Nanobody design against an archaeal thioredoxin family protein

The target is a thioredoxin family protein from Archaea. Its site combines a helical surface rich in charged side chains, a neighboring strand and a loop.

Target sequence: MKDIKIKVVGPQNPCKRCKATKSVVEEAVHQHFTSAQQEHITITHVDVSAPETIEAYGLLDTPAVVINDTIVSEGEIPKTDYIKRKLLEFHE

Starting nanobody: QVQLVESGGGLVQPGRSLRLSCAASGYIFFFISMAWYRQAPGKQRELVASILGSNTTNYADSVKGRFTISRDNGKNTVYLQMNSLKPEDTAVYYCNVHFNAYWGQGTQVTVSS

Computed backbone of the complex, before any changes:
């Protein structure tokens, strides 16, 4: 399985919306991938204002979700089913 | 950088209990998803239990009903309560930030008479 790197982008100290977004992403992964597949998936929190984040993606509306450098959501807490569909696109 | 410290392993007789602890230090303490893995000699590492930031839990079939994962967010600590231990539970137990590359050094659990 191809590695999937998921970034939840928000303030360095995550707000409630960023925490909720991370929970949505984690639930989508937990519900729809086997334990073996989950070993290929990482989920990290990324500071929206960090120089490397701005260089890569620009100033995103938070919370944002980035999967393998593709911005899939910003400015809202995404639905779990939406994240599942996007993850399946990166699964192969 | 996140650091993980496992403790609570040891040598116990079959049917007894142990409680493992994993303390996380670093910068994201509140909603970390954590997992316990184990590796017996000559075997591949396997997921034993996980707890998500939402407190949703998952267990390997081989431990379901015997092991319980829990967390104390105030201490950034995750526990694995291991009841009714069997010789086949003998392994090095590792905690990890679930969905992340950070691993602890492991704690040995040995179940034998």
């Amino acid at each position: 399985m191809k590695d999937i790197k998921i970034k939840v982008v928000g303030p360095q100290n995550p707000c409630k919306r960023c925490k909720a977004t991370k929970s949505v992403v984690e639930e989508a992964v937990h519900q729809h991938f086997t334990s073996a597949q989950q070993e290929h998936i990482t989920i990290t929190h990324v500071d929206v204002s960090a120089p490397e984040t701005i260089e890569a993606y620009g100033l995103l509306d938070t919370p944002a979700v980035v999967i393998n450098d593709t911005i899939v959501s910003e400015g809202e807490i995404p639905k779990t089913d939406y994240i599942k569909r996007k993850l399946l696109e990166f699964h192969e | 950088q996140v650091q993980l410290v496992e403790s609570g392993g040891g040598l116990v007789q079959p049917g007894r209990s142990l409680r493992l602890s994993c303390a996380a230090s670093g910068y994201i303490f509140f909603f970390i998803s954590m997992a316990w893995y184990r590796q017996a000699p000559g075997k591949q590492r396997e997921l034993v239990a996980s707890i998500l930031g939402s407190n949703t839990t998952n267990y390997a079939d081989s431990v379901k009903g015997r092991f319980t994962i829990s967390r104390d967010n105030g201490k950034n600590t995750v526990y694995l309560q291991m009841n009714s231990l069997k010789p086949e539970d003998t392994a090095v137990y590792y905690c990890n930030v679930h969905f992340n590359a950070y691993w602890g050094q492991g704690t040995q659990v040995t179940v034998s008479s």

Residues are numbered sequentially along each chain, not by an antibody scheme. Every structure and outcome here is predicted rather than measured. Each mutant is built from and compared with the current lead, initially the starting nanobody.

1. How do F30→T in CDR1 and F99→Y in CDR3 fare? Result: The mutant underperforms in silico. In the current lead, F30 rests against target K19, while F99 nestles among target E26, V29, Q38, T42 and I43. No reliable complex emerges for the mutant, so neither swap can be singled out.

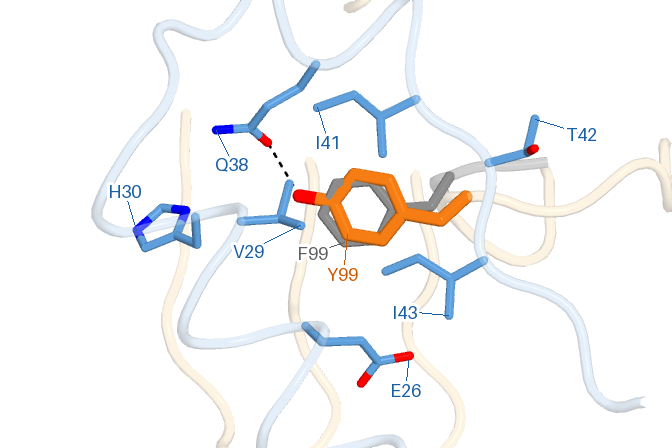
F99→Y near target V29 and I43, with the old side chain gray, the new one orange and target residues blue. In every panel, a dashed line is a polar contact in that particular model; the text goes by what most predictions agree on, which may be fewer bonds.

2. What follows from T56→R in CDR2 and H98→Y in CDR3? Result: The predicted effect is negative. Beforehand, T56 hydrogen-bonds to target E27 and H98 grazes target Q38. Arginine might seem a natural partner for glutamate, but the mutant cannot be placed with confidence.

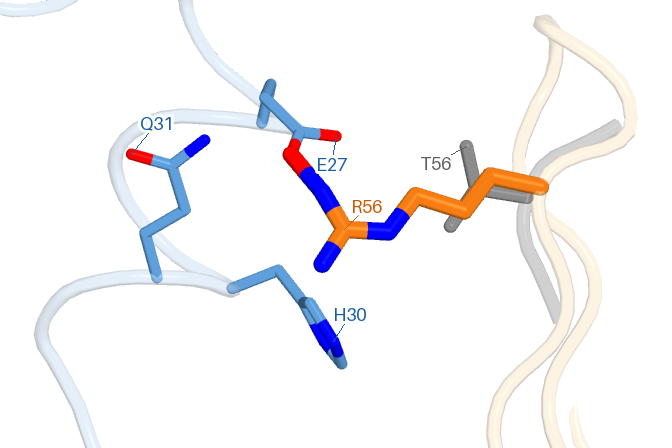
T56→R beside target E27, H30 and Q31.

3. What about I32→Y, G53→T and F99→W, one in each CDR? Result: This mutant is superior by the score and becomes the current lead. Y32 brushes target K22 and H45, where isoleucine had no stable contact. T53 hydrogen-bonds to target E26, which glycine hardly reached. W99 keeps the backbone bond to target I43 and adds a hydrogen bond to Q38. Any of these gains could contribute.

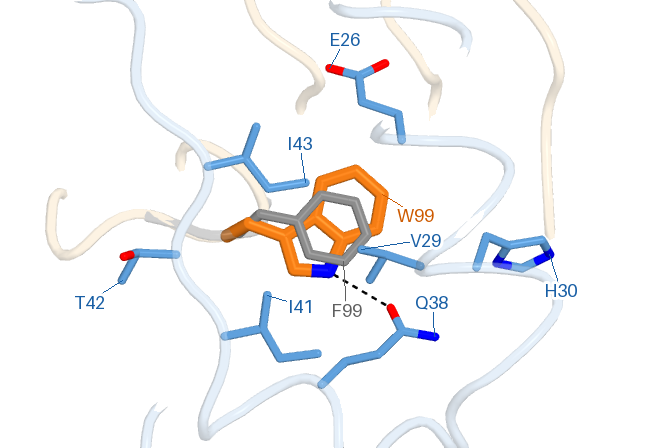
F99→W among target V29, Q38 and I43.

4. How do F31→L in CDR1 and T53→S in CDR2 compare? Result: The calculation finds little difference, and the current lead stays. Leucine retains phenylalanine's contacts with target P14, K19, K22 and H45, though not C18. Serine, like threonine, offers target E26 a hydroxyl, which may explain the tolerance.

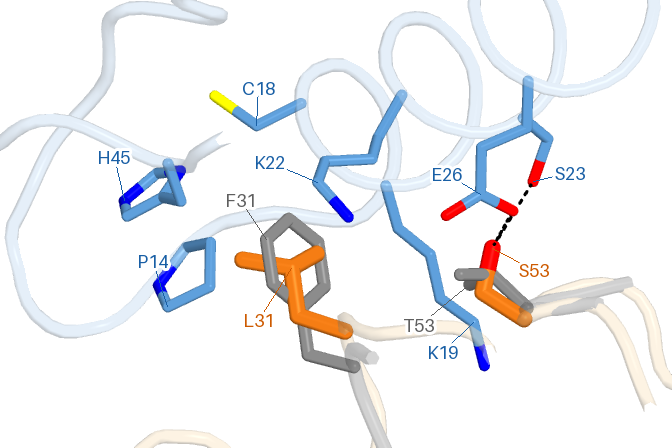
F31→L and T53→S with target K19, K22 and E26.

5. What do F30→D in CDR1 and H98→R in CDR3 do? Result: They are predicted to boost binding greatly, and both are kept. D30 replaces packing against target K19 with a salt bridge. R98 turns a glancing contact with target Q38 into a hydrogen bond and forms a salt bridge with E39, which binder framework residue Y37 now also engages. Complementary charges probably drive the gain.

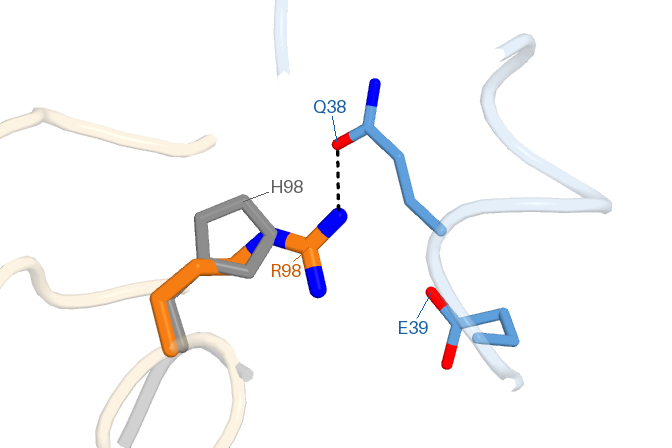
H98→R beside target Q38 and E39.

6. How does I28→D in CDR1 fare with W99→F in CDR3? Result: The pair is inferior by the score. D28 trades packing on target N13 and P14 for a salt bridge to K19, already paired with binder D30. F99 touches target Q38 but loses I41. A second bridge may not repay the lost packing.

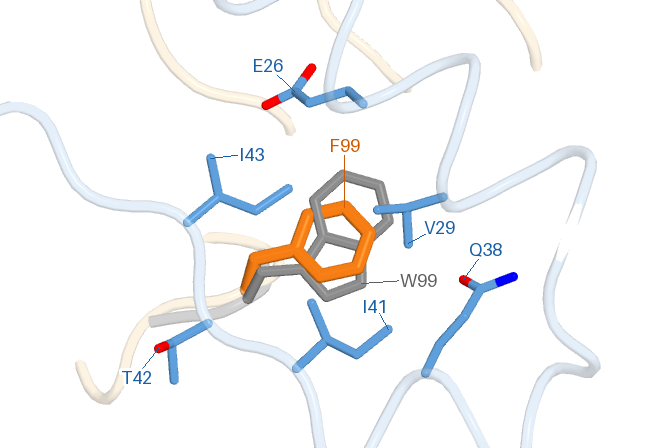
W99→F among target V29, I41 and I43.

7. What happens with F31→L and Y32→F in CDR1, plus T53→E in CDR2? Result: The calculation strongly disfavors them. Binder positions 31 and 32 lose steady contact. E53 still bonds to target S23 but puts a negative charge beside E26, threonine's former partner. Since leucine was tolerated earlier, repulsion is a plausible cause, though the missing tyrosine hydroxyl may matter too.

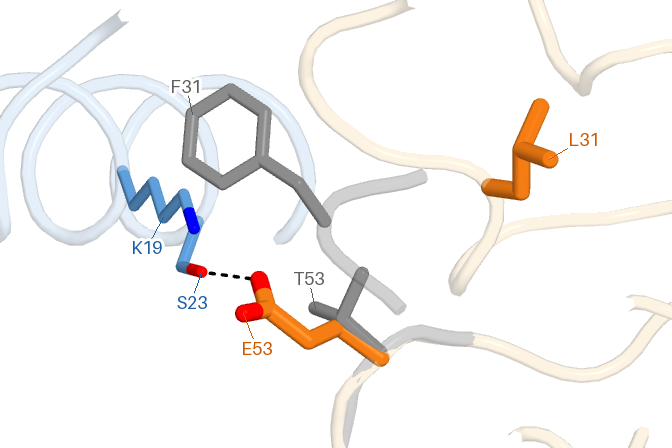
F31→L and T53→E near target K19 and S23, with the old binder laid onto the new pose.

8. What is the effect of F31→D and S33→E in CDR1? Result: The mutant underperforms badly in silico, with no dependable pose. F31 had packed between the target's loop and helix, and S33 had hydrogen-bonded to target E26. The acids probably sacrifice nonpolar packing and repel that glutamate.

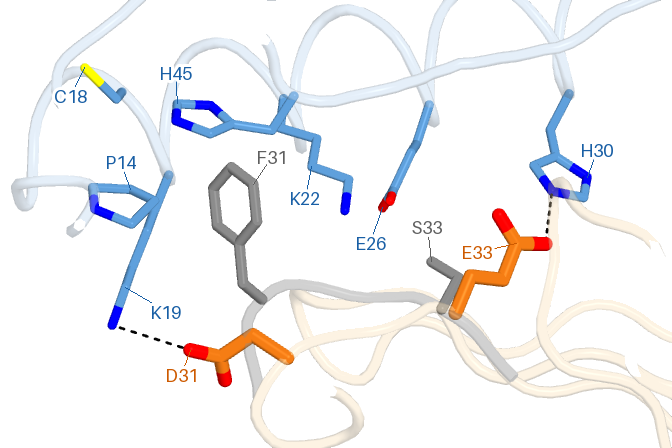
F31→D and S33→E near target P14, K22 and E26.

9. What comes of F31→L in CDR1 with N58→S in CDR2? Result: The predicted effect is positive, and this becomes the current lead. L31 preserves phenylalanine's contacts, S58 eases away from target H30, and binder Y32 gains a hydrogen bond to the target's H45 backbone. That bond also appeared in mutant 4 without benefit, so the contacts do not fully explain the gain.

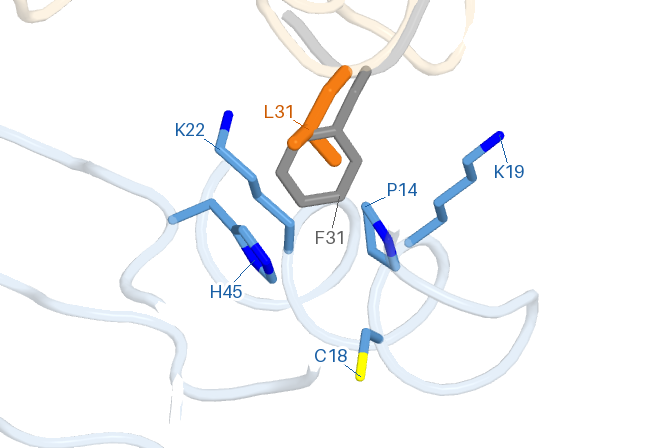
F31→L among target P14, K19, K22 and H45.

10. How do L31→I and S33→H in CDR1 perform? Result: They are predicted to diminish binding sharply. L31 had fitted against target P14, K19, K22 and H45, and S33 had bonded to target E26. No trustworthy pose remains; isoleucine's branching near the backbone or histidine's bulk may spoil the fit.

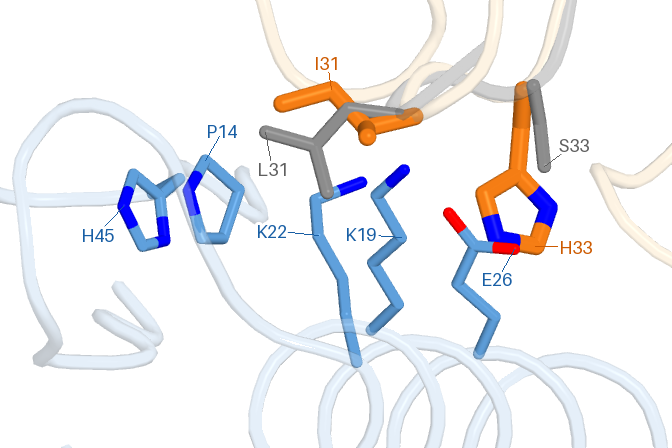
L31→I and S33→H near target K22 and E26, with the mutant laid onto the earlier pose.

11. What about T53→R in CDR2 with N100→V in CDR3? Result: The mutant is far inferior by the score. R53 reaches the target's K19 backbone but gives up threonine's hydrogen bonds to target E26, forming no salt bridge in return. V100 loses asparagine's bond to the target's I43 backbone, and binder Y32 loses its bond to target H45. Arginine may be too long here.

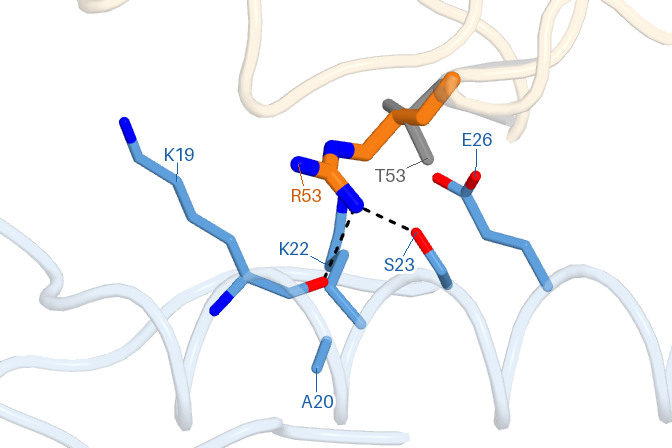
T53→R beside target K19, S23 and E26.

12. What follows from Y32→V and S33→I in CDR1, with L52→F in CDR2? Result: The predicted effect is strongly negative. The original residues engage target K22 and H45, E26, and H30, respectively. The mutant has no credible placement, so lost aromatic contact and crowding along the helix are only possible explanations.

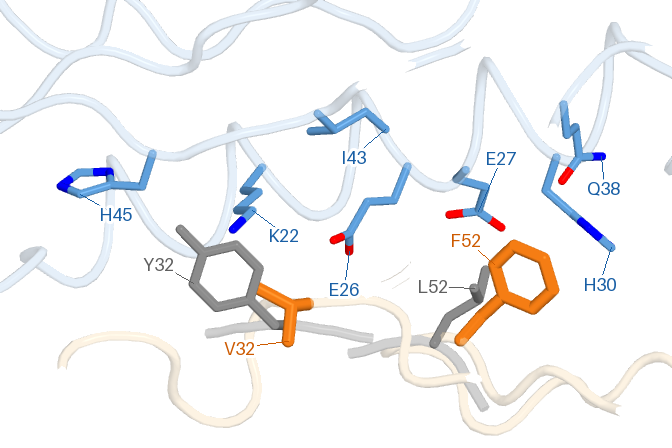
Y32→V and L52→F near target K22, H30 and H45.

13. How do S54→F and S58→Q in CDR2 fare? Result: They are disfavored by the calculation. Q58 gains a hydrogen bond to target H30, and F54 lies against target E26, E27 and H30. However, the hydrogen bonds from binder S54 and T56 to target E27 both vanish, suggesting that this carboxylate prefers hydroxyl partners to a nonpolar cover.

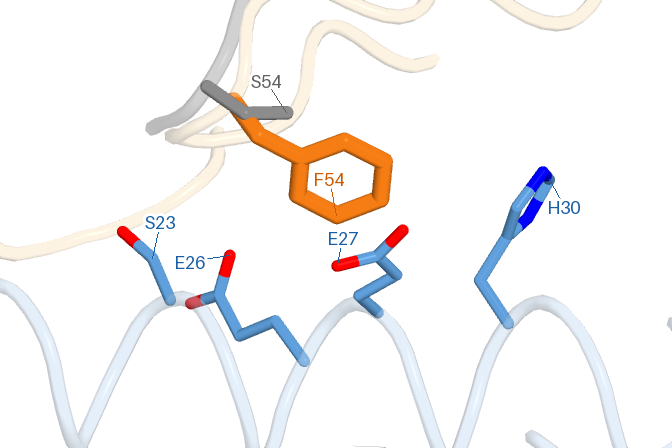
S54→F beside target E26, E27 and H30.

14. What do S33→A in CDR1 and N100→T in CDR3 do? Result: The mutant outperforms the current lead in silico and replaces it. A33 lacks serine's hydroxyl but bonds to target E26 through its backbone. T100 gives up a bond to the target's I43 backbone and only skims I43 and T44. These contacts offer no clear reason for the improvement.

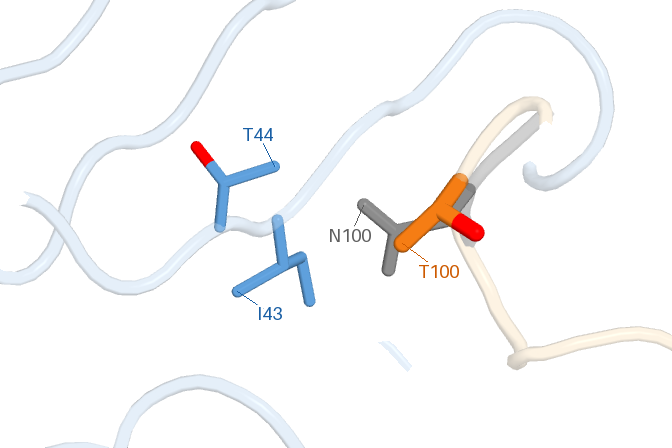
N100→T beside target I43 and T44.

15. What happens with I28→F and L31→E in CDR1? Result: Binding is predicted to diminish markedly. F28 keeps contact with target P14 and adds N13. E31 gains a salt bridge to target K19 but stops packing on H45, while binder Y32 loses its hold on target T44 and H45. The new charge pair apparently cannot offset a looser grip on the strand.

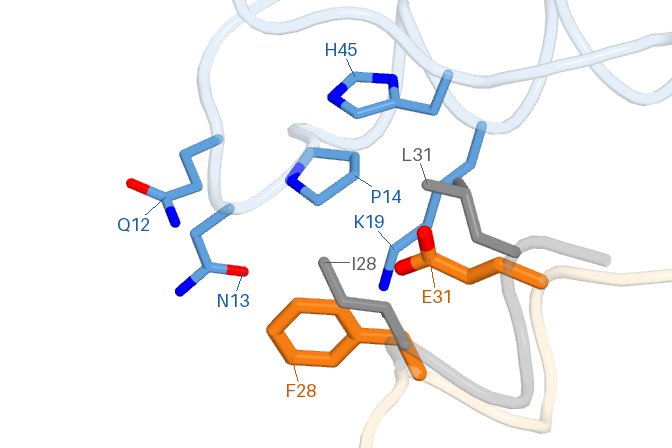
L31→E and I28→F near target P14, K19 and H45.

16. How does Y32→L in CDR1 perform with W99→V in CDR3? Result: The pair is heavily disfavored by the calculation, and no convincing complex forms. Y32 had spanned target K22, T44 and H45, while W99 had packed across helix and strand. Smaller aliphatic side chains probably cannot fill those spaces.

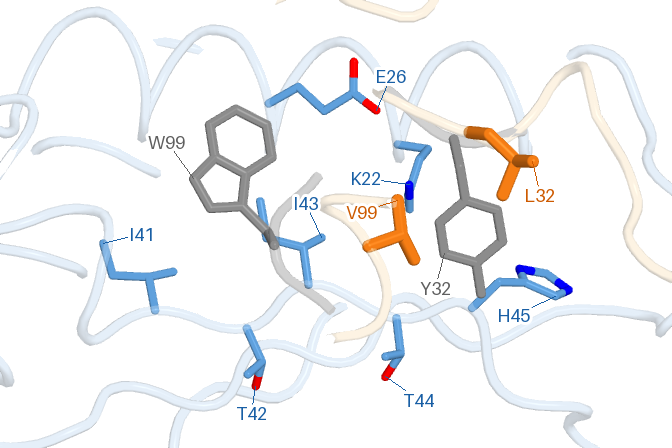
W99→V and Y32→L near target I43 and H45, with the mutant laid onto the earlier pose.

17. What comes of L52→V and S54→F in CDR2? Result: This mutant underperforms severely in silico. L52 had leaned on target E26 and H30, and S54 had bonded to target E27. The new arrangement is uncertain. A second setback involving F54 casts suspicion on it, although neither mutant isolates that swap.

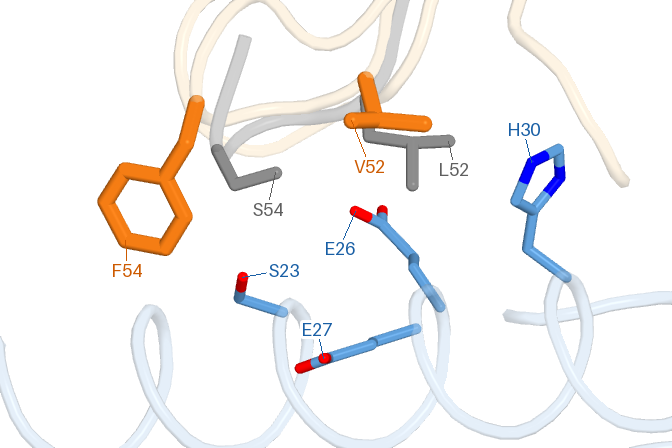
S54→F and L52→V near target E26, E27 and H30.

18. What is the effect of Y32→R in CDR1 and T100→P in CDR3? Result: By the score, the mutant is much inferior, and its pose is unresolved. Arginine replaces a ring that packed on target K22 and may be repelled by that lysine. T100 made little contact, but proline could distort the backbone beside binder W99.

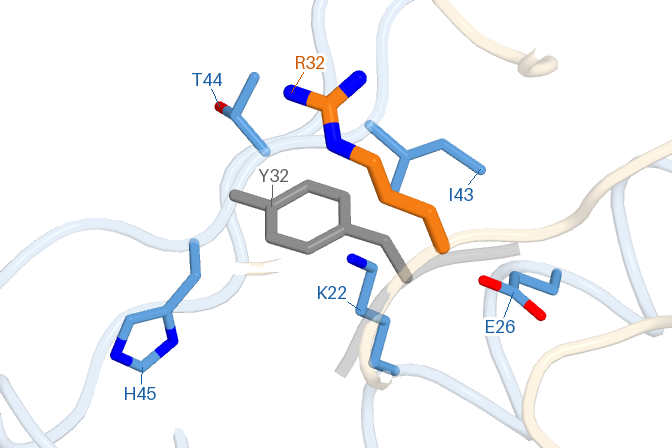
Y32→R near target K22, T44 and H45.

The best design overall is mutant 14, far superior to the start by the score and with a confidently predicted interface. It carries F30→D, F31→L, I32→Y, S33→A, G53→T, N58→S, H98→R, F99→W and N100→T.

Final sequence: QVQLVESGGGLVQPGRSLRLSCAASGYIFDLYAMAWYRQAPGKQRELVASILTSNTTSYADSVKGRFTISRDNGKNTVYLQMNSLKPEDTAVYYCNVRWTAYWGQGTQVTVSS

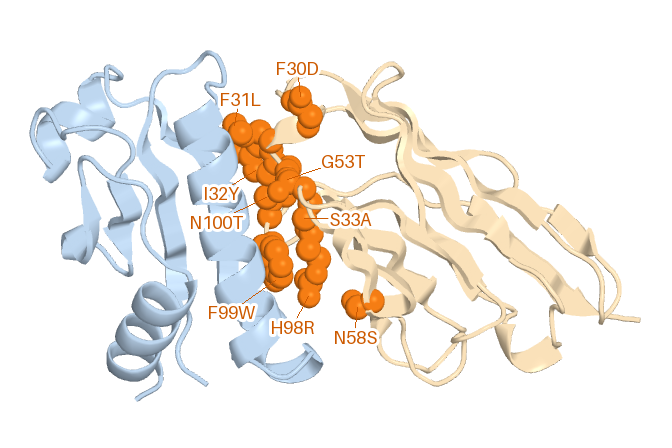
The final complex, with the target pale blue, the binder pale orange and side chains that differ from the start as orange spheres.

The predictions favor a packed center: tryptophan at binder position 99 between the target's helix and strand, tyrosine at 32 reaching target H45, and leucine or phenylalanine at 31 against target P14 and K19. Around it they favor complementary charges, with binder D30 facing target K19 and binder R98 facing target E39. Along the acidic helix, they prefer alanine or serine at binder position 33, leucine at 52, and small hydroxyl side chains at 53, 54 and 56 to bond with target E26 and E27.

They disfavor bulky residues at binder positions 33, 53 and 54, acids at 31 or close to target E26, and loss of the aromatic rings at binder positions 32 and 99. Because the swaps come in combinations, each single-position preference remains an inference.